Shaping a minibinder against a carrier domain

A helical glutamate stands out at this site, offering an acidic side chain next to the backbone of a binder loop. It belongs to our target, a carrier domain-containing protein from Rhodobacterales, and the binder is a helical miniprotein of 83 residues. All the structures and binding outcomes here come from computation, and none has been measured.

Target sequence: MTNSIPSALREYARELLDITDLPEDAMFLELGGNSLSAVMLANRLEEDFGIRVCTEDILVSTLPELDEICSGLSPEG

Starting binder: SDEREALREALRENFHFSPSSAARRERFLDFLRRIVEEHRDRLEEVFDLEEIERIIEEAKNDPEAFIDAIFLYDEIIAAIRAQ

Folding the sequences together gives this model.
């Protein structure tokens, strides 16, 4: 696992959704995500990076959109 | 079930329904509308389409209705795949 949030997001998505391909134009829901996996993803981000992302943002965002959301939440930047 | 209710509570606790996500929420609701329209004849056999459309409209401004729309998406996708 790298230290970058974009790499971590993709690893979490692969693990949580048990998939390897991650189209960048798909919302998390479209990748097979649901309420449970969204909560789990939010918890992983908090544990590993100290940021808290709203579950609605996780569910309805694409991975690049989540990259931007997380970038805005990163401490110190 | 108890699992579904616990998940709904977890969503409520982590839901902000903020203006910053409004465009993405609207995009999801528009996407859901398109899916319903594309599969209208088949979904009509299982779902009350007028109720679905009401939930989608309410979800624009009501966090509880938006949570309903999320669970509705799961049910609709499952119904499409079963056909």
């Amino acid at each position: 696992m790298t230290n970058s949030i974009p790499s971590a997001l993709r690893e979490y998505a692969r693990e949580l959704l048990d998939i390897t391909d991650l189209p960048e134009d798909a919302m998390f829901l479209e990748l097979g995500g649901n309420s449970l996996s969204a909560v789990m993803l939010a918890n992983r981000l908090e544990e590993d990076f100290g940021i808290r992302v709203c579950t609605e943002d996780i569910l309805v965002s694409t991975l690049p959109e989540l990259d931007e959301i997380c970038s805005g939440l990163s401490p110190e930047g | 079930s108890d699992e579904r209710e616990a998940l709904r509570e977890a969503l409520r606790e982590n839901f902000h329904f903020s203006p910053s996500s409004a465009a993405r929420r609207e995009r999801f609701l528009d996407f859901l509308r398109r899916i319903v329209e594309e599969h209208r004849d088949r979904l009509e056999e299982v779902f009350d389409l007028e109720e679905i459309e009401r939930i989608i409209e309410e979800a624009k401004n009501d966090p509880e209705a938006f949570i309903d729309a999320i669970f509705l998406y799961d049910e609709i996708i499952a119904a499409i795949r079963a056909q």

That glutamate is the target's E56. The binder's helix 1 lies along target S35 and T55, the following loop meets C54 and E56, helix 2 reaches from M27 across to E65, and helix 4 rests on L29 and L59. Each design makes one edit to the baseline, the best binder so far, and is compared with it.

We begin with A10Q in helix 1, where the alanine only grazes target V39. The model says the edit leaves the interface about as strong as before. The glutamine also just brushes V39, so its extra length seems to find little use. We keep the starting baseline.

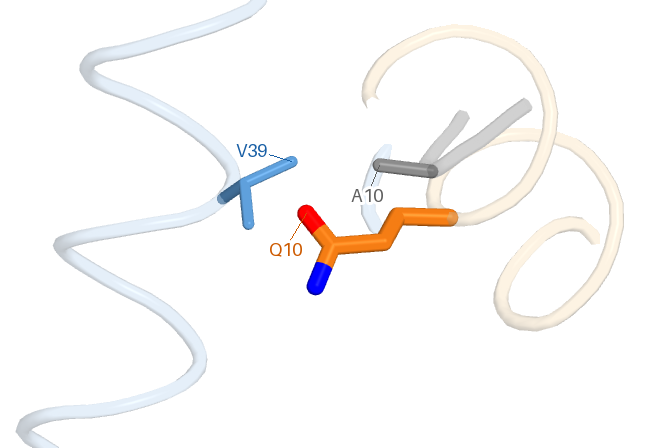
A10Q beside target V39, with the old side chain in gray, the new one in orange and target residues in blue. Each close-up shows one of several predicted models, with close polar atoms joined by dashes; only those that persist from model to model count as bonds in the text.

F66R replaces a helix 4 phenylalanine that lightly touches target E56 and V60. Predicted affinity is roughly retained. The arginine forms a salt bridge with E56, but binder L7 leaves target S35 and L36, and binder N14 loses its backbone pairing with target T55. Gains and losses may cancel, and the edit is not kept.

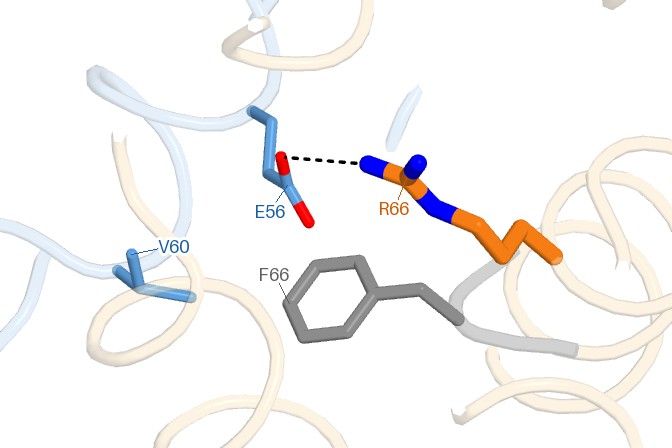
F66R with target E56 and V60.

F17N changes a loop residue whose backbone hydrogen-bonds to target E56. Should the binder carry it, affinity is expected to fall. The asparagine lies against target R52 instead, and neighbouring binder H16 loses its hold on C54 and E56. The phenylalanine probably helps shape the loop so that its backbone faces the glutamate. The baseline stands.

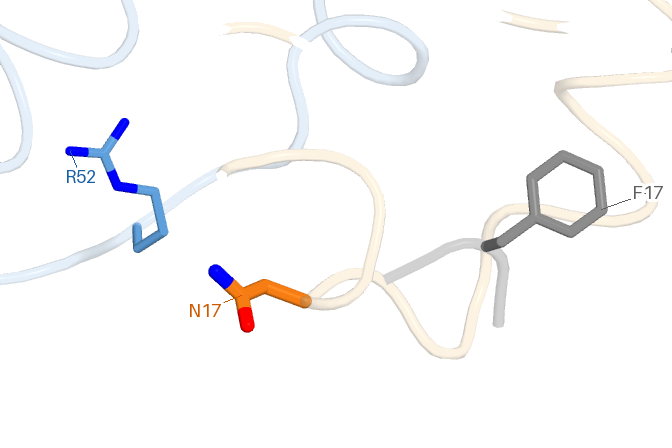
F17N near target R52, with the old binder laid onto the new pose.

Next door is H16S. The histidine rests on target C54 and makes a backbone hydrogen bond to E56. Predicted affinity after the edit is essentially unchanged. Serine keeps the backbone bond and adds its own to E56, which may offset the lost contact with C54. Histidine stays in the baseline.

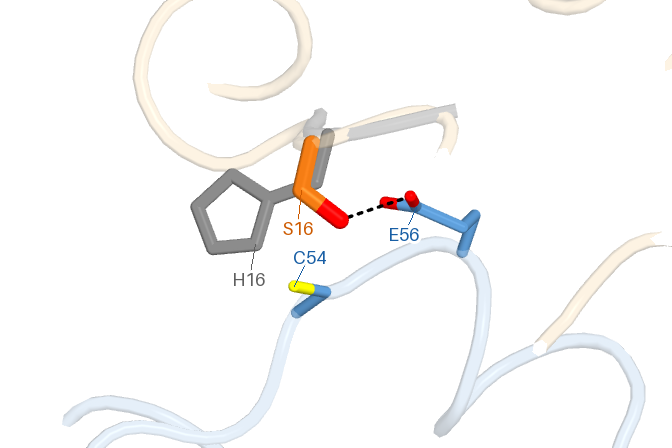
H16S with target C54 and E56.

R24G removes a helix 2 arginine that forms a salt bridge with target D57, hydrogen-bonds to S61 and lies against E65 and I69. The model says this weakens the interface. It cannot place the binder reliably, so there are no new contacts to read. Glycine gives up a positive charge facing an acidic patch and also tends to destabilize helices, and either could matter. The edit is dropped.

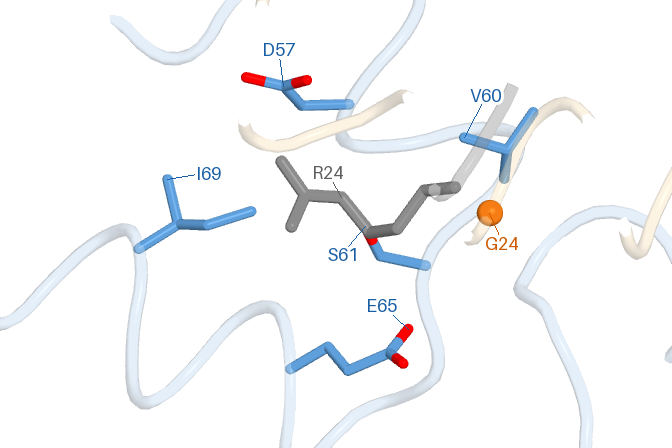
R24G with target D57, V60, S61, E65 and I69.

L7E puts a charge in helix 1, where leucine sits against target S35 and L36. Computed affinity stays near that of the baseline. The glutamate only skims those residues, which suggests that close packing here contributes little. We continue with leucine.

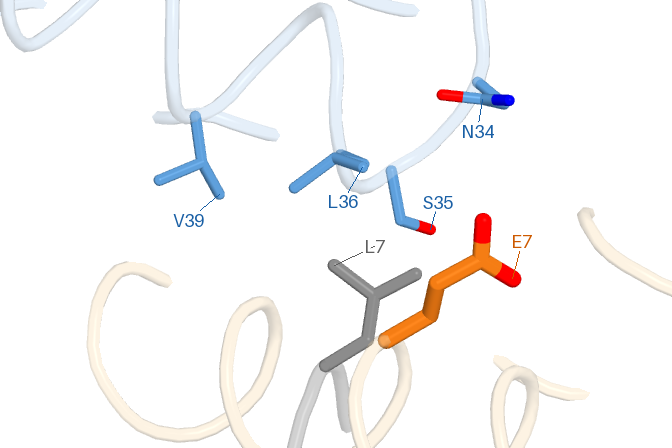
L7E near target N34, S35, L36 and V39.

F15Y adds a hydroxyl to a loop phenylalanine in contact with target E56. With this edit, affinity is predicted to fall. Tyrosine still touches E56, but the backbones of binder H16 and F17 no longer hydrogen-bond to it. The larger, more polar ring may push the loop out of position, and it is not adopted.

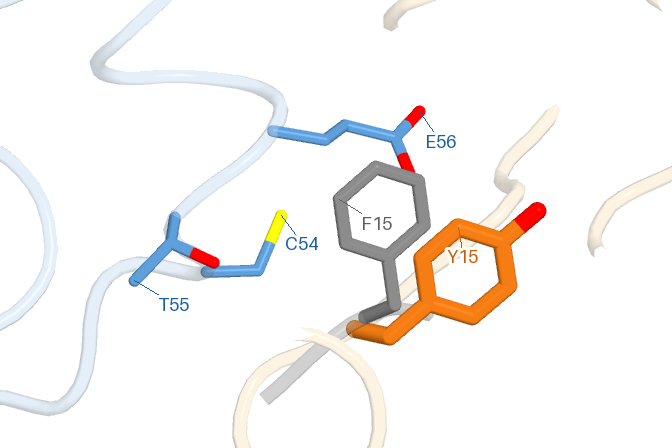
F15Y with target C54, T55 and E56.

R27H alters a helix 2 arginine that hydrogen-bonds to the backbone of target V60 and forms a salt bridge with E65. Predicted affinity after the edit is sharply reduced, and no dependable binding pose emerges. Histidine is shorter and mostly uncharged, so it probably cannot do either job. Arginine remains.

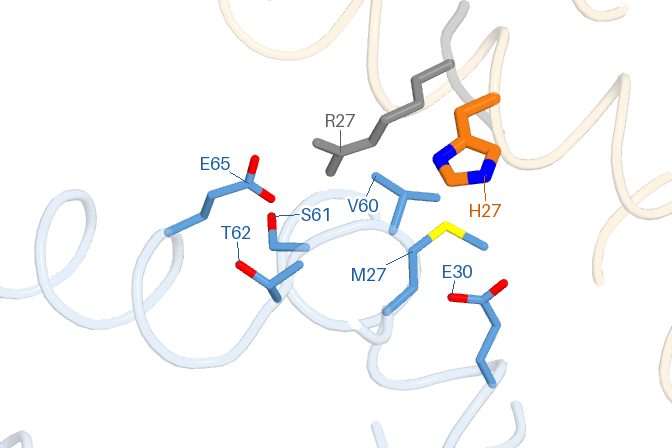
R27H with target residues including V60, S61 and E65.

L7Y returns to the leucine lying on target S35 and L36. The model says it weakens the interface. Tyrosine reaches S35, V39 and T55, but binder N14 loses its backbone pairing with T55 and binder F17 its bond to E56. Since glutamate is tolerated here, the ring's bulk is the likelier problem. The baseline is unchanged.

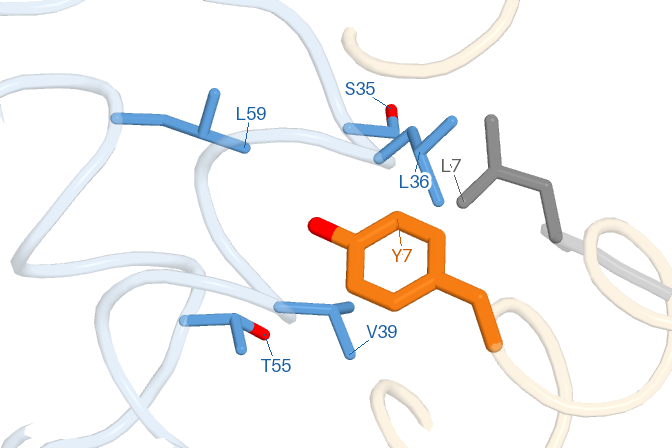
L7Y with target residues including S35, V39 and T55.

F15M revisits the loop phenylalanine that touches target E56. Predicted affinity improves greatly over the baseline. Methionine keeps that contact, while binder N14 gains hydrogen bonds to target T55 and the backbone of V53. Binder R24 shifts its packing from target S61 and E65 to E56. A slim, flexible side chain may let the loop settle where the rings of phenylalanine and tyrosine do not. This design becomes the baseline.

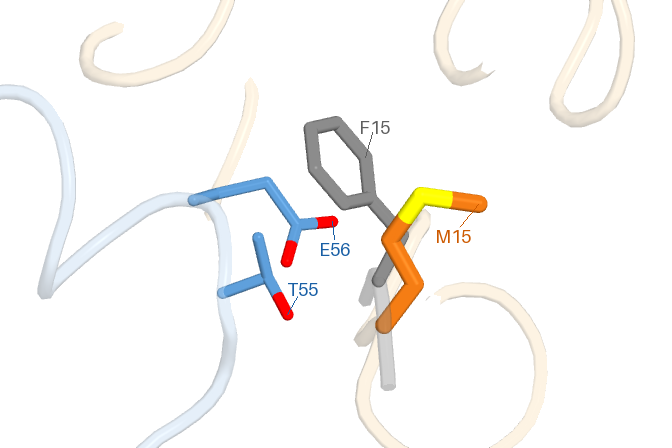
F15M with target T55 and E56.

F66Q changes the helix 4 phenylalanine, which in this baseline lies against target E56. Should the binder carry it, affinity is expected to drop steeply. Glutamine hardly reaches E56, and binder N14 loses hydrogen bonds to target V53 and T55. The ring may brace this region, with arginine compensating earlier through its salt bridge, although that was on a different baseline. We retain phenylalanine.

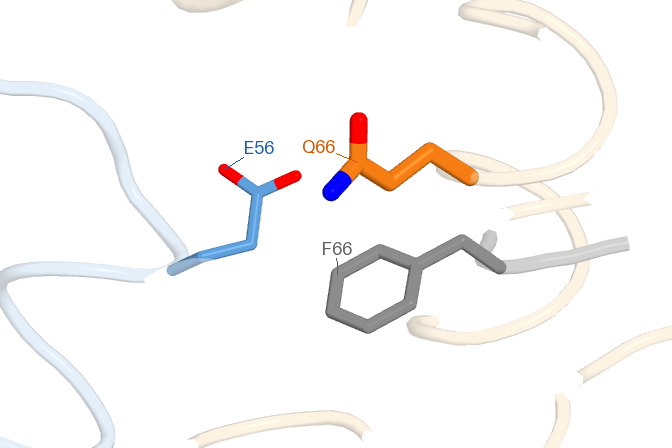
F66Q beside target E56.

R25N shortens a helix 2 arginine that lies along target E56. Computed affinity after the edit is much reduced. Asparagine does hydrogen-bond to E56, yet binder N14 loses bonds to target V53 and T55, and binder L11 leaves target V39. A long, positive side chain seems to suit the glutamate better than a short, neutral one. The edit is set aside.

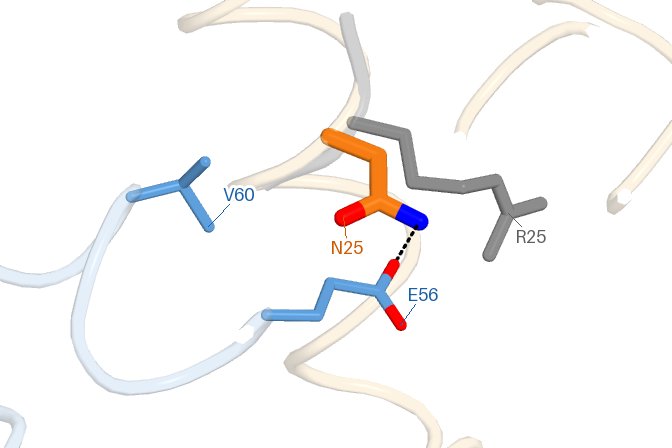
R25N with target E56 and V60, the old binder laid onto the new pose.

R34G removes a helix 2 arginine that has no lasting contact with the target. The model says the interface remains about as strong. Glycine makes no stable contact either, so the arginine appears dispensable for binding. The baseline stays the F15M design.

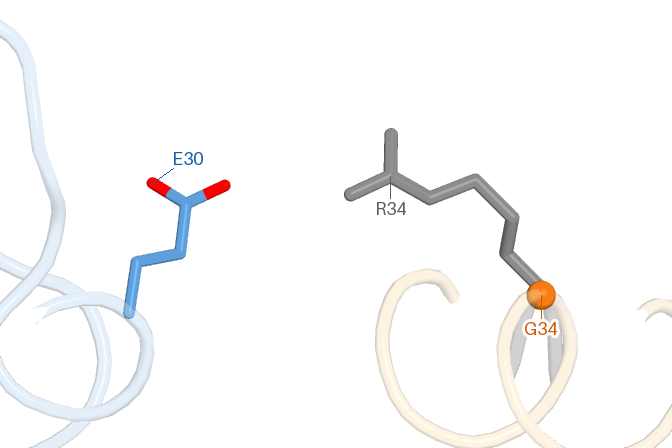
R34G near target E30.

F17Y adds a hydroxyl to the loop residue whose backbone bonds to target E56. Predicted affinity is greatly diminished. Tyrosine loses that bond and only brushes E56, while binder A10 and L11 lose contact with target V39. As asparagine also fares poorly, the loop may need a wholly nonpolar side chain here. Phenylalanine is kept.

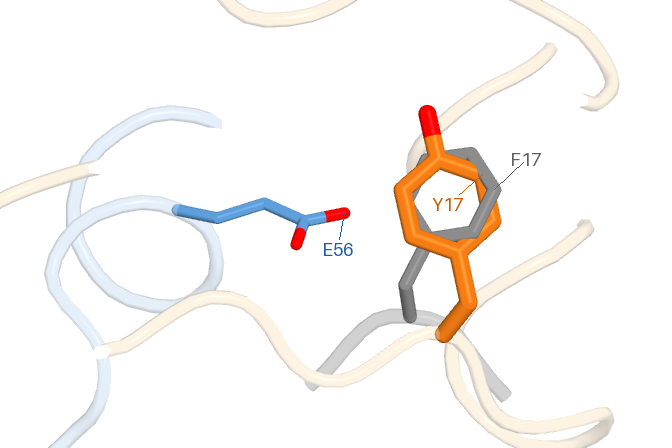
F17Y beside target E56, with the old binder laid onto the new pose.

R34L puts leucine in place of the same helix 2 arginine, which makes no consistent target contact. With this edit, affinity is expected to fall a long way. Leucine likewise stays clear of the target, yet binder N14 loses hydrogen bonds to target V53 and T55. The local contacts do not explain why leucine does this when glycine does not. It is not carried forward.

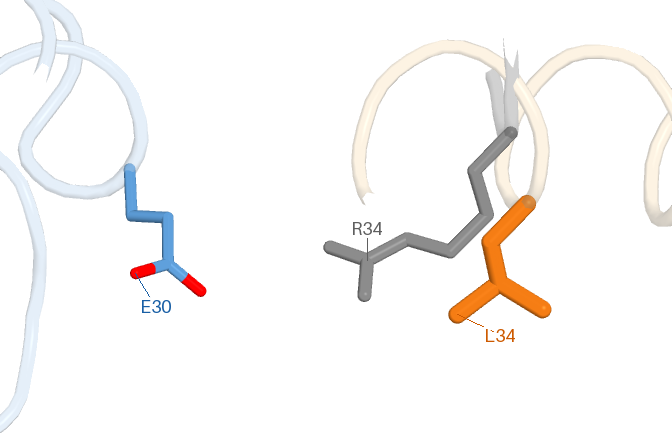
R34L near target E30.

D74E lengthens a helix 4 aspartate that hydrogen-bonds to the side chain and backbone of target S35. Predicted affinity after the edit is improved. Glutamate keeps those bonds and also meets target N34, while binder F28 gains contact with target M27 and binder R24 with S61 and E65. Helix 1 gives up contacts with target V39 and a bond to T55. The extra methylene may let the carboxylate hold S35 while helix 2 seats more closely. The baseline now carries F15M and D74E.

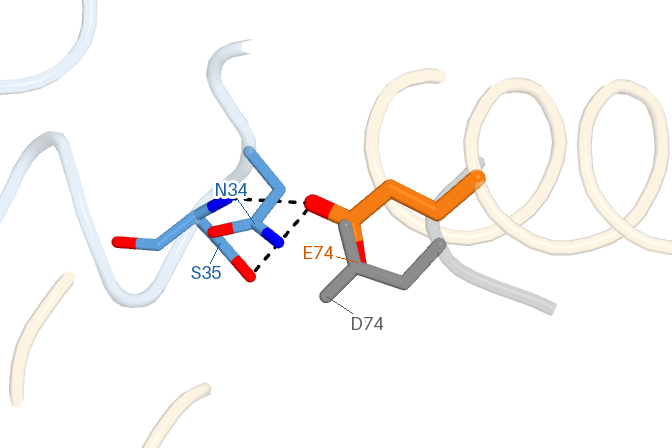
D74E with target N34 and S35.

H16R replaces the loop histidine that rests on target C54 and bonds through its backbone to E56. The model says it strengthens the interface. Arginine makes the same contacts, so these do not account for the gain. A positive charge near an acidic surface may help, which would fit the neutral serine bringing no benefit earlier. The edit joins the baseline.

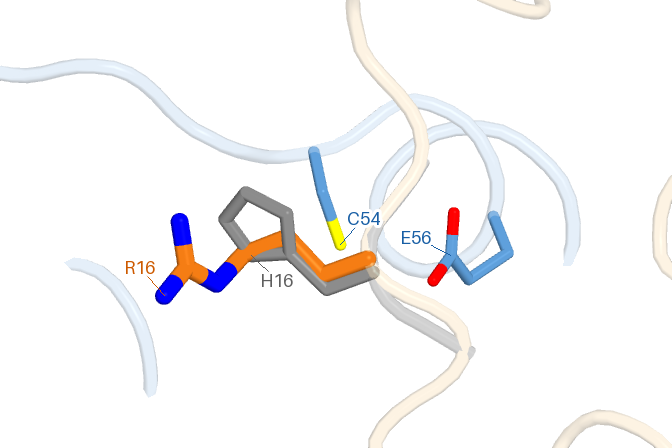
H16R with target C54 and E56.

The best design overall therefore combines F15M, H16R and D74E. It is predicted to bind far better than the starting binder, and the model is confident about its interface.

Final binder: SDEREALREALRENMRFSPSSAARRERFLDFLRRIVEEHRDRLEEVFDLEEIERIIEEAKNDPEAFIDAIFLYEEIIAAIRAQ

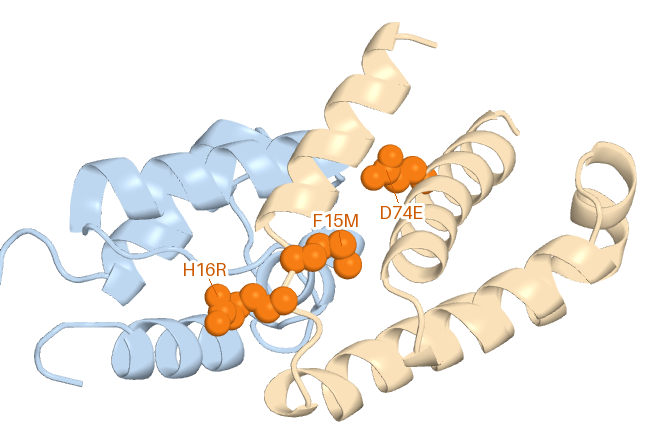
The final complex, with the target in pale blue, the binder in pale orange and the side chains that differ from the start as orange spheres.

What does this target want? The predictions favor a binder that holds N14 against target V53 and T55 and presents the backbone of loop positions 16 and 17 to target E56. They favor flexible methionine at binder position 15, arginine at 16 and phenylalanine at 17, with phenylalanine at 66 nearby. Helix 2 does best with arginines at 24, 25 and 27, facing target D57, E56 and E65 respectively, and glutamate at binder position 74 suits target S35. Binder F28, F31, I70 and Y73 cover the largely nonpolar patch of target M27, L29, L59 and V60, though no edit tests them.

The predictions disfavor tyrosine at binder positions 7, 15 and 17, asparagine at 17, glutamine at 66, and shorter, uncharged replacements for the arginines at 24, 25 and 27. Positions 7, 10 and 34 tolerate some change, but leucine at 34 is costly in the model even without a steady target contact. Above all, they argue against trading the hydrogen bonds around target V53, T55 and E56 for a new contact at the edited residue.